# Changing a minibinder against a Rhodoferax HAD domain protein

The target is a HAD domain-containing protein from an unclassified Rhodoferax.

Target sequence: MRIIFLDFDGVLHKATEIVDWPTSGLSLSEFSERLQLFYWVPHLAGLLETHPEVQVIIHSTWRKQCSVEQMQALLGPLGPRVLGMTHRGLLRVESIADAIKRHDIQDYLILDDDAAAFPEDTSGLVLCDPLAGVSDPHTLARIKAWLKRA

Starting binder sequence: MSDWRQAPENLRQGRLGEVRRLIAYMERLRADLKRAKADEDDPDMADWLAERISVLERYLARVKRGLAAAE

Co-folded model of the target and the binder:
Amino acid sequence: MRIIFLDFDGVLHKATEIVDWPTSGLSLSEFSERLQLFYWVPHLAGLLETHPEVQVIIHSTWRKQCSVEQMQALLGPLGPRVLGMTHRGLLRVESIADAIKRHDIQDYLILDDDAAAFPEDTSGLVLCDPLAGVSDPHTLARIKAWLKRA
Amino acid sequence: MSDWRQAPENLRQGRLGEVRRLIAYMERLRADLKRAKADEDDPDMADWLAERISVLERYLARVKRGLAAAE
């Protein structure tokens, strides 16, 4: 089993899309629908179609606002791949480390846009441009290279 | 209505006055988000707001650098 630790903002849509949600007066669900977020999901889902062994664990801050089921619904074709989320009470890097240890995960990739959140030599990190995410051909090539190692 | 996400396009088109106006808008939004975070009792929402502020600050810095290079 191979795991992608999946962030949302800056990976599956531009990081800037959700900045002003707290001032909007809308629920997160309503805001997400109005802006038609998650528009880069097809890039990742398409790449994974020939890799049924790849599963997803969510580490996005969305896990602090949404249930796993709500996030699965938002992820469309990636939803069936979701095994769960990292611990809500831990911060980004610590939450990933906790999940790796608890589930004895040996083979993983981390998709995230925030370089400052990770130690410089973080193993498995594919750093996304926050305004291009997985739509960027260079980022897709890095994910594809990881997929081929199996 | 200001769409601050359009600042890079306005830079490319040479609309520097509009870029300055969008920067001013983003500074107000940053202040609003910081006040919301300071008043927030829910640690999950406070974490969310911290991340949004960080995103906005990095984006704002990027736009300001672009403006300085164009002037």

Nothing here is measured: all structures and binding outcomes are computed predictions.

## Round 1: Y59E

Tyr59, in the binder's third helix, rests against target Thr16 and Leu131. In which direction does Y59E push predicted binding?

Result: Sharply downward. No reliable pose emerges. A charged glutamate probably cannot replace the ring's broad packing surface.

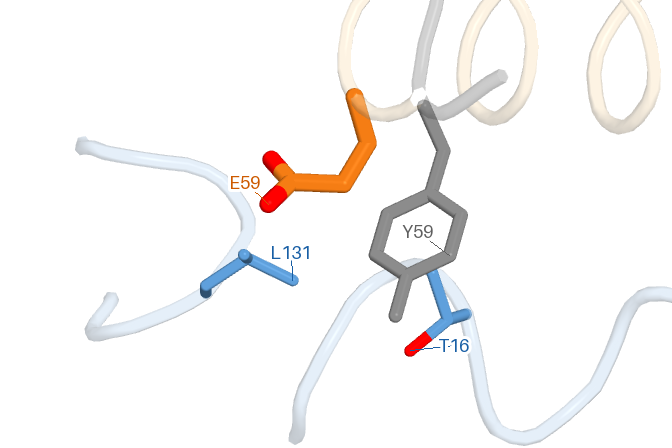
Y59E overlaid on the earlier pose near target Thr16 and Leu131, with the old side chain gray, the new one orange and target residues blue. The close-ups each come from a single predicted structure, whose polar contacts are dashed; some don't hold up in repeat predictions, and the text doesn't count them.

## Round 2: L33N

Leu33, in the binder's second helix, touches target Pro22. Could L33N boost predicted affinity?

Result: No, it likely reduces it. Asn33 makes no lasting contact, although binder Arg58 gains a hydrogen bond to the target's Asp113 backbone. Proline's nonpolar ring seems to prefer a hydrophobic partner.

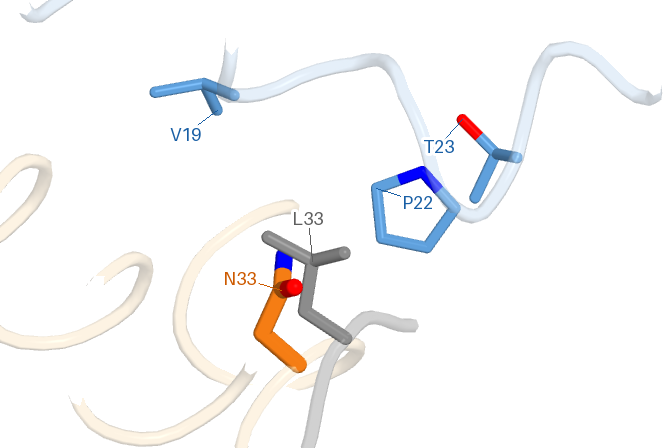
L33N beside target Val19, Pro22 and Thr23.

## Round 3: L29D

Binder Leu29, also in the second helix, lies against target Asp20. Does L29D help or harm modelled binding?

Result: It harms it badly. Asp29 has no stable partner, and binder Arg5 loses its hydrogen bond to the target's Glu17 backbone. Repulsion between the two aspartates is a plausible cause.

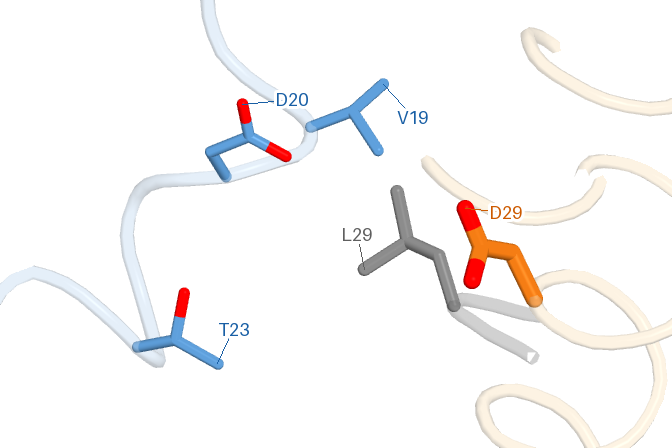
L29D beside target Val19, Asp20 and Thr23.

## Round 4: A36M

Ala36, in the binder's second helix, has no consistent target contact. Is the A36M variant predicted to bind more tightly than the current lead, still the starting design?

Result: Yes, more tightly, and it takes the lead. Met36 reaches target Pro22, probably extending the hydrophobic cover that binder Leu33 and Leu49 provide.

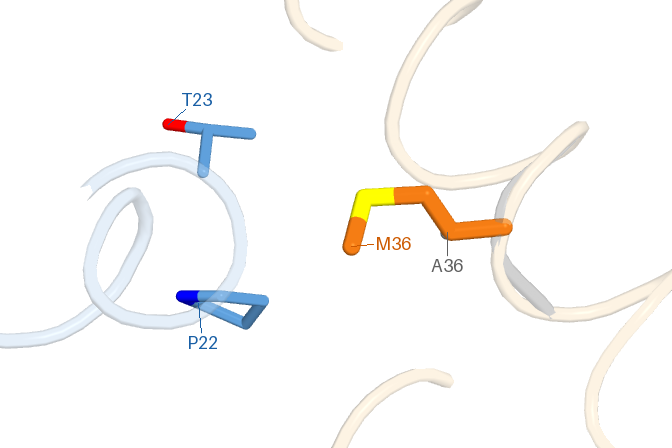
A36M beside target Pro22 and Thr23.

## Round 5: R5K+W48F

In the binder's first helix, Arg5 touches target Thr16 and Glu17, hydrogen-bonds to their backbones and forms a salt bridge with Asp20. Third-helix Trp48 nestles among target Ile18, Trp21, Leu28, Thr61, Trp62 and Gln65. Is R5K+W48F predicted to be affinity-enhancing, affinity-reducing or neutral?

Result: Affinity-enhancing, so both changes join A36M in the current lead. Lys5 keeps the Glu17 and Asp20 interactions but leaves Thr16, while Phe48 touches the same residues as tryptophan. The smaller ring may fit better, but the contacts do not explain the gain, and neither change can be credited alone.

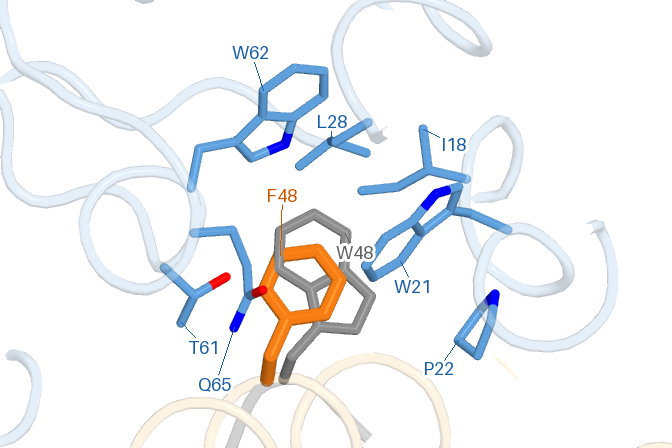
W48F among target Ile18, Trp21, Pro22, Leu28, Thr61, Trp62 and Gln65.

## Round 6: W4Y

First-helix Trp4 of the binder lies across target Thr16, Val19 and Asp20. Which way does W4Y move predicted binding?

Result: It stays about level, and the current lead stands. Tyr4 leaves Val19 but hydrogen-bonds to Asp20 and the Thr16 backbone. Binder Lys5 loses its salt bridge, while Arg58 gains one with target Asp113. The gains and losses may cancel.

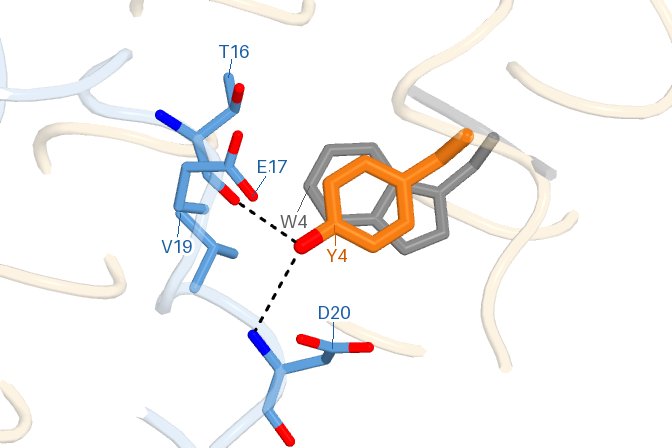
W4Y beside target Thr16, Glu17, Val19 and Asp20.

## Round 7: M45V+E51L

In the binder's third helix, Met45 touches target Trp21 and Gln65. Glu51 rests on target Thr61 and pairs with Arg92, close to the like charges of Asp7 and Asp9. Could M45V+E51L raise predicted affinity?

Result: No, it likely lowers it greatly. Val45 only grazes Gln65, and Leu51 only brushes target Arg92 and Asp114. Binder Asp44 also loses its salt bridge to target Arg88. Giving up these charge pairs may outweigh any relief from repulsion, though valine could contribute too.

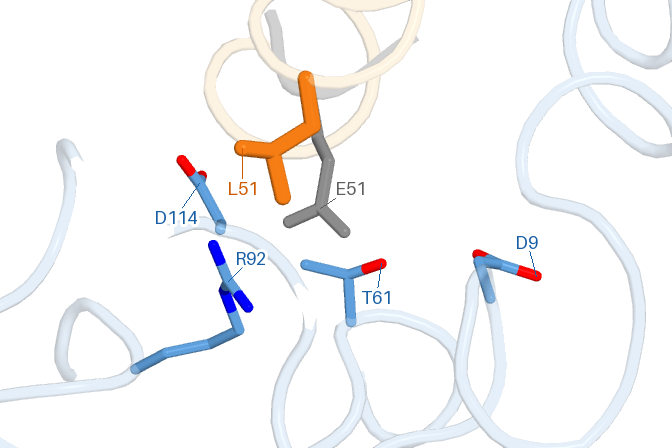
E51L beside target Asp9, Thr61, Arg92 and Asp114.

## Round 8: F48Y

Binder Phe48 occupies the pocket formed by target Ile18, Trp21, Leu28, Thr61, Trp62 and Gln65. Does F48Y help or harm predicted binding?

Result: It does great harm. Tyr48 loses contact with Ile18 and Trp62. Since the larger tryptophan reached both, bulk alone is an unlikely cause; this largely hydrophobic pocket probably accommodates the hydroxyl poorly.

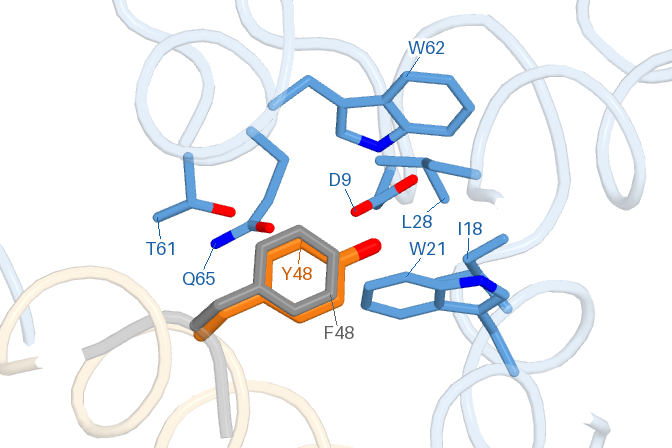
F48Y among target Asp9, Ile18, Trp21, Leu28, Thr61, Trp62 and Gln65.

## Round 9: M45N+G66A

Binder Met45 leans on target Trp21 and Gln65, while Gly66, farther along the same helix, has no regular target contact. Is M45N+G66A expected to bind more tightly than the current lead?

Result: No, about as tightly, and neither change is kept. Asn45 exchanges packing for a hydrogen bond to Gln65, perhaps an even trade. Ala66 stays out of the interface.

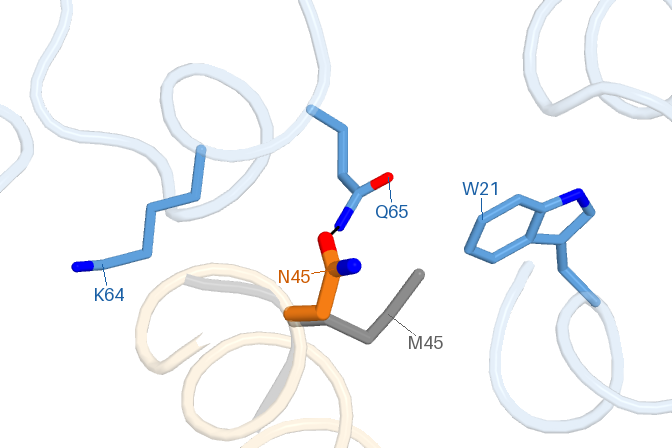
M45N beside target Trp21, Lys64 and Gln65.

## Round 10: L29F+D47E

Binder Leu29 meets target Asp20. Third-helix Asp47 touches target Lys64 and Leu91, forming a salt bridge with the lysine. Would the prediction class L29F+D47E as affinity-enhancing, affinity-reducing or neutral?

Result: Affinity-reducing. Glu47 keeps the salt bridge but loses Leu91. Phe29 adds contact with target Val19, while binder Lys5 loses Glu17. The ring may crowd the first helix, though either change could be responsible.

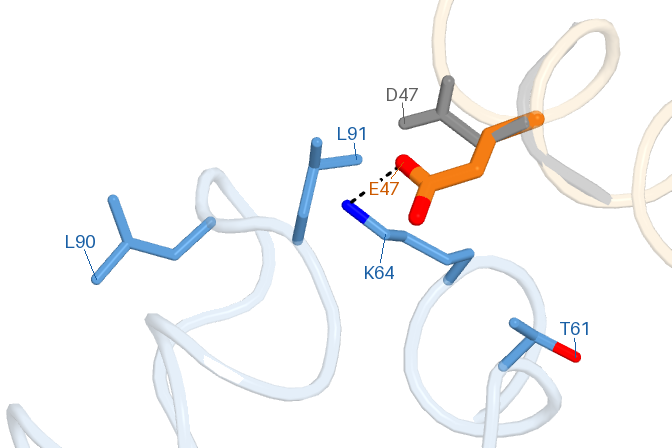
D47E beside target Thr61, Lys64, Leu90 and Leu91.

## Round 11: L33V+L49W

Binder Leu33 and Leu49 meet target Pro22 from the second and third helices. In which direction does L33V+L49W shift modelled binding?

Result: Steeply downward. Both new residues still touch Pro22, and Trp49 adds target Trp21, so the contacts do not explain the drop. Tryptophan's bulk or valine's weaker helix preference might disturb the binder's own packing.

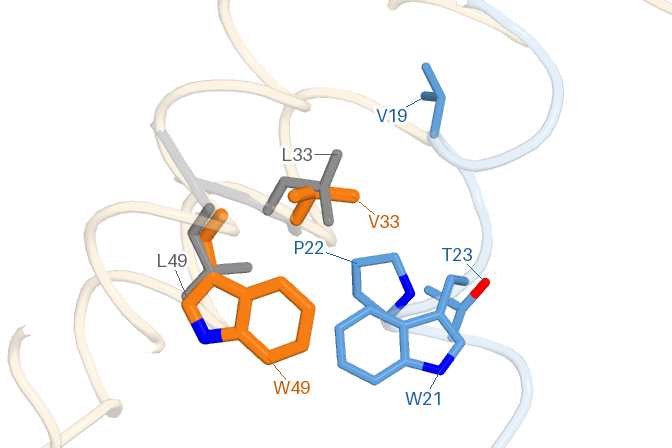
L33V+L49W beside target Val19, Trp21, Pro22 and Thr23.

## Round 12: M45H+R52Q

Binder Met45 contacts target Trp21 and Gln65. Third-helix Arg52 lies along target Ile18 and Val19 and forms a salt bridge with Asp9. Could M45H+R52Q strengthen predicted binding?

Result: No, it likely stays level, so the current lead remains. His45 retains both contacts and hydrogen-bonds to Gln65. Gln52 keeps the packing without the salt bridge, and binder Glu51 trades target Asp7 and Asp9 for Asp114 as its acidic neighbour. The bridge may be dispensable, or histidine may compensate.

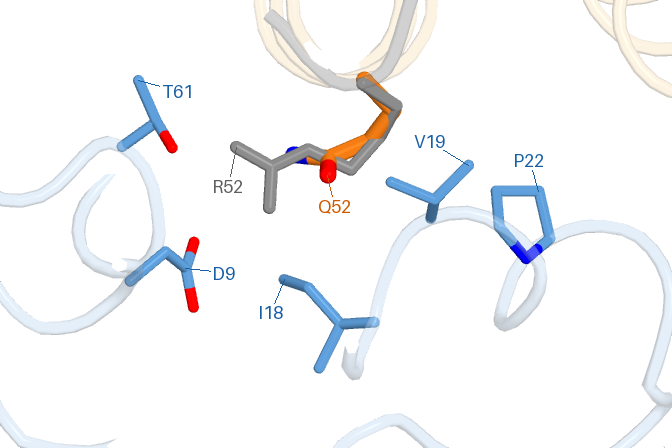
R52Q beside target Asp9, Ile18, Val19, Pro22 and Thr61.

## Round 13: E51L+L56P

Binder Glu51 touches target Thr61 and pairs with Arg92, while Leu56, in the same helix, rests on target Val19. Does E51L+L56P help or harm expected binding?

Result: It harms it severely, leaving no trustworthy pose. Proline probably disrupts the main binding helix, and leucine cannot form a salt bridge. Their shares cannot be separated.

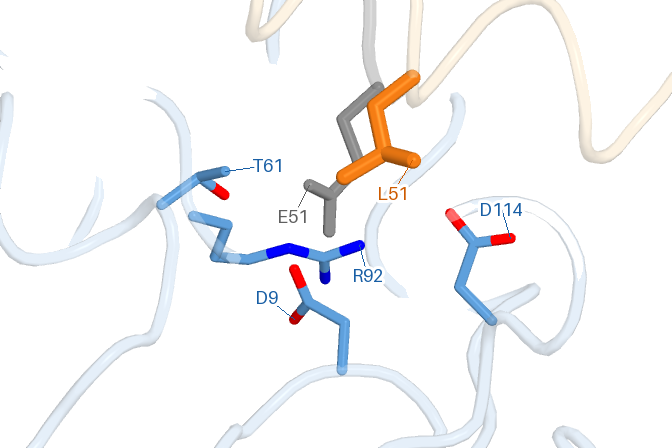
E51L near target Asp9, Thr61, Arg92 and Asp114.

## Round 14: W4L+M45Q

Binder Trp4 covers target Thr16, Val19 and Asp20, and Met45 touches target Trp21 and Gln65. Is W4L+M45Q predicted to bind more tightly than the current lead?

Result: No, far less tightly. Leu4 only skims Thr16 and Val19, and binder Lys5 loses Glu17 and Asp20. Gln45 hydrogen-bonds to Gln65, as asparagine and histidine did in neutral rounds, so the missing ring at position 4 is the likelier, though unproven, cause.

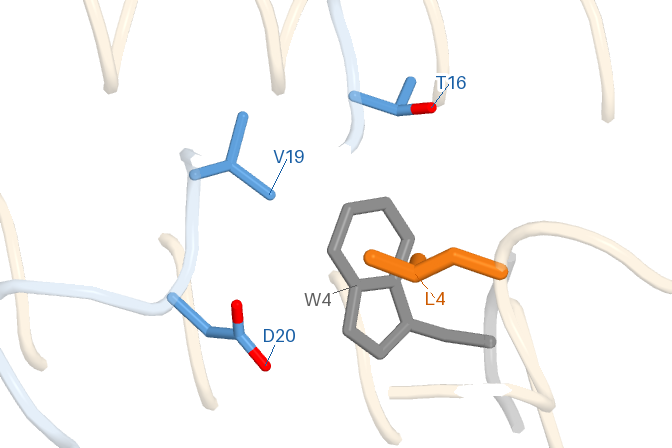
W4L beside target Thr16, Val19 and Asp20.

## Round 15: E51Y

Binder Glu51 contacts target Thr61 and Arg92, near the acidic Asp7 and Asp9. Is E51Y, as modelled, affinity-enhancing, affinity-reducing or neutral?

Result: Strongly affinity-reducing. Tyr51 touches target Asp113 and Asp114, hydrogen-bonding to the former, but the Arg92 salt bridge disappears. So do those from binder Lys5 to target Asp20 and binder Asp44 to target Arg88. Together with the leucine variants, this suggests that glutamate helps seat the binder.

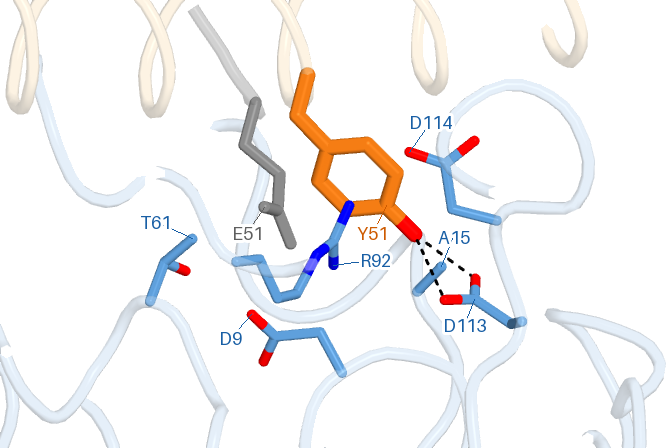
E51Y beside target Asp9, Ala15, Thr61, Arg92, Asp113 and Asp114.

## Round 16: R52Y+Y59E

Binder Arg52 pairs with target Asp9 and touches Ile18 and Val19, while Tyr59 rests on target Thr16. Which way does R52Y+Y59E push predicted binding?

Result: Far downward, with no dependable pose. Y59E did the same alone in an earlier design, so it may account for the loss; the effect of Tyr52 is unresolved.

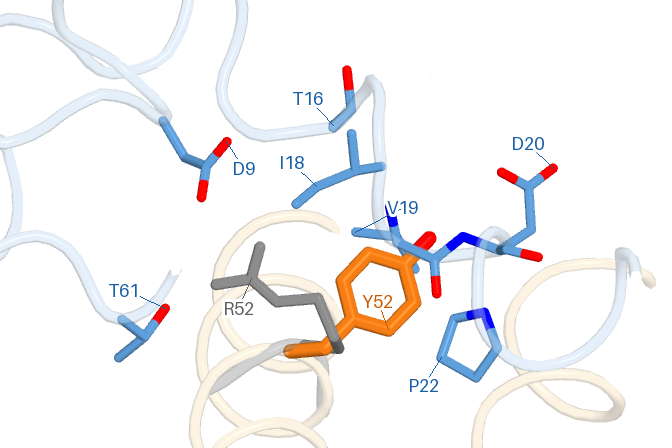
R52Y overlaid on the earlier pose near target Asp9, Thr16, Ile18, Val19, Asp20, Pro22 and Thr61.

## Round 17: L29W

Binder Leu29 sits against target Asp20. Could L29W boost computed affinity?

Result: No, it likely weakens it. Trp29 adds target Val19, and binder Met36 and Arg58 gain contacts, but binder Lys5 loses target Glu17 and Phe48 loses target Ile18. The phenylalanine variant also lost Glu17, suggesting that large rings here displace useful interactions.

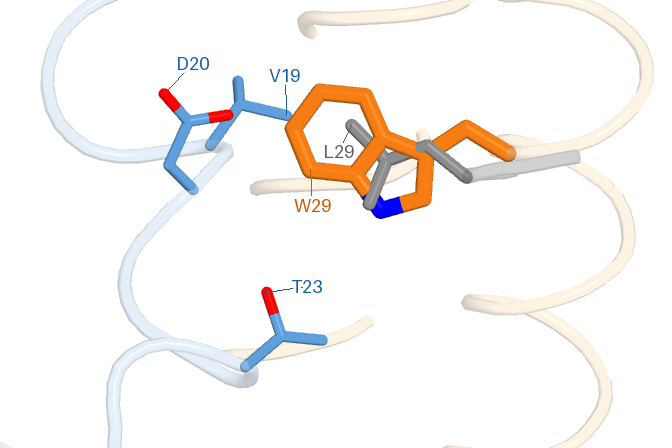
L29W beside target Val19, Asp20 and Thr23.

## The final design: R5K+A36M+W48F

The best design comes from round 5. It has a confidently modelled interface and is predicted to bind far better than the start.

Final binder sequence: MSDWKQAPENLRQGRLGEVRRLIAYMERLRADLKRMKADEDDPDMADFLAERISVLERYLARVKRGLAAAE

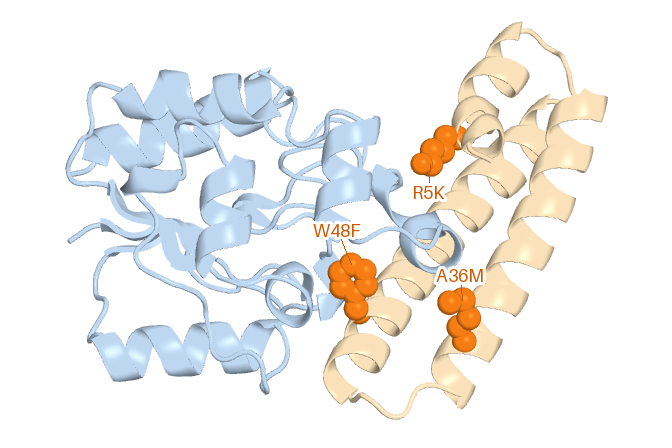
The final complex, with the target pale blue, the binder pale orange and the side chains changed from the start as orange spheres.

## What does this target want from a binder?

The predictions favor a hydrophobic ring at binder position 48, in the pocket around target Ile18, Trp21 and Trp62: phenylalanine serves, while tyrosine is costly. They favor nonpolar cover for target Pro22 from Leu33, Met36 and Leu49, and aromatic residues near target Thr16, with tryptophan or tyrosine at 4 and tyrosine at 59. Leucine fares best among the residues tried at 29.

The favored design pairs binder Glu51 with target Arg92, Lys5 with target Asp20, and Asp44 and Asp47 with target Lys64. Position 45 appears to accept polar partners for target Gln65, and 52 may accept glutamine, though that evidence comes from paired changes.

The predictions argue against acids at 29 or 59, large rings at 29, asparagine at 33 and tyrosine at 51. Less certainly, they disfavor leucine at 4 or 51, proline at 56 and the combination L33V+L49W. Added contacts are no guarantee of a predicted gain, especially when they displace existing ones.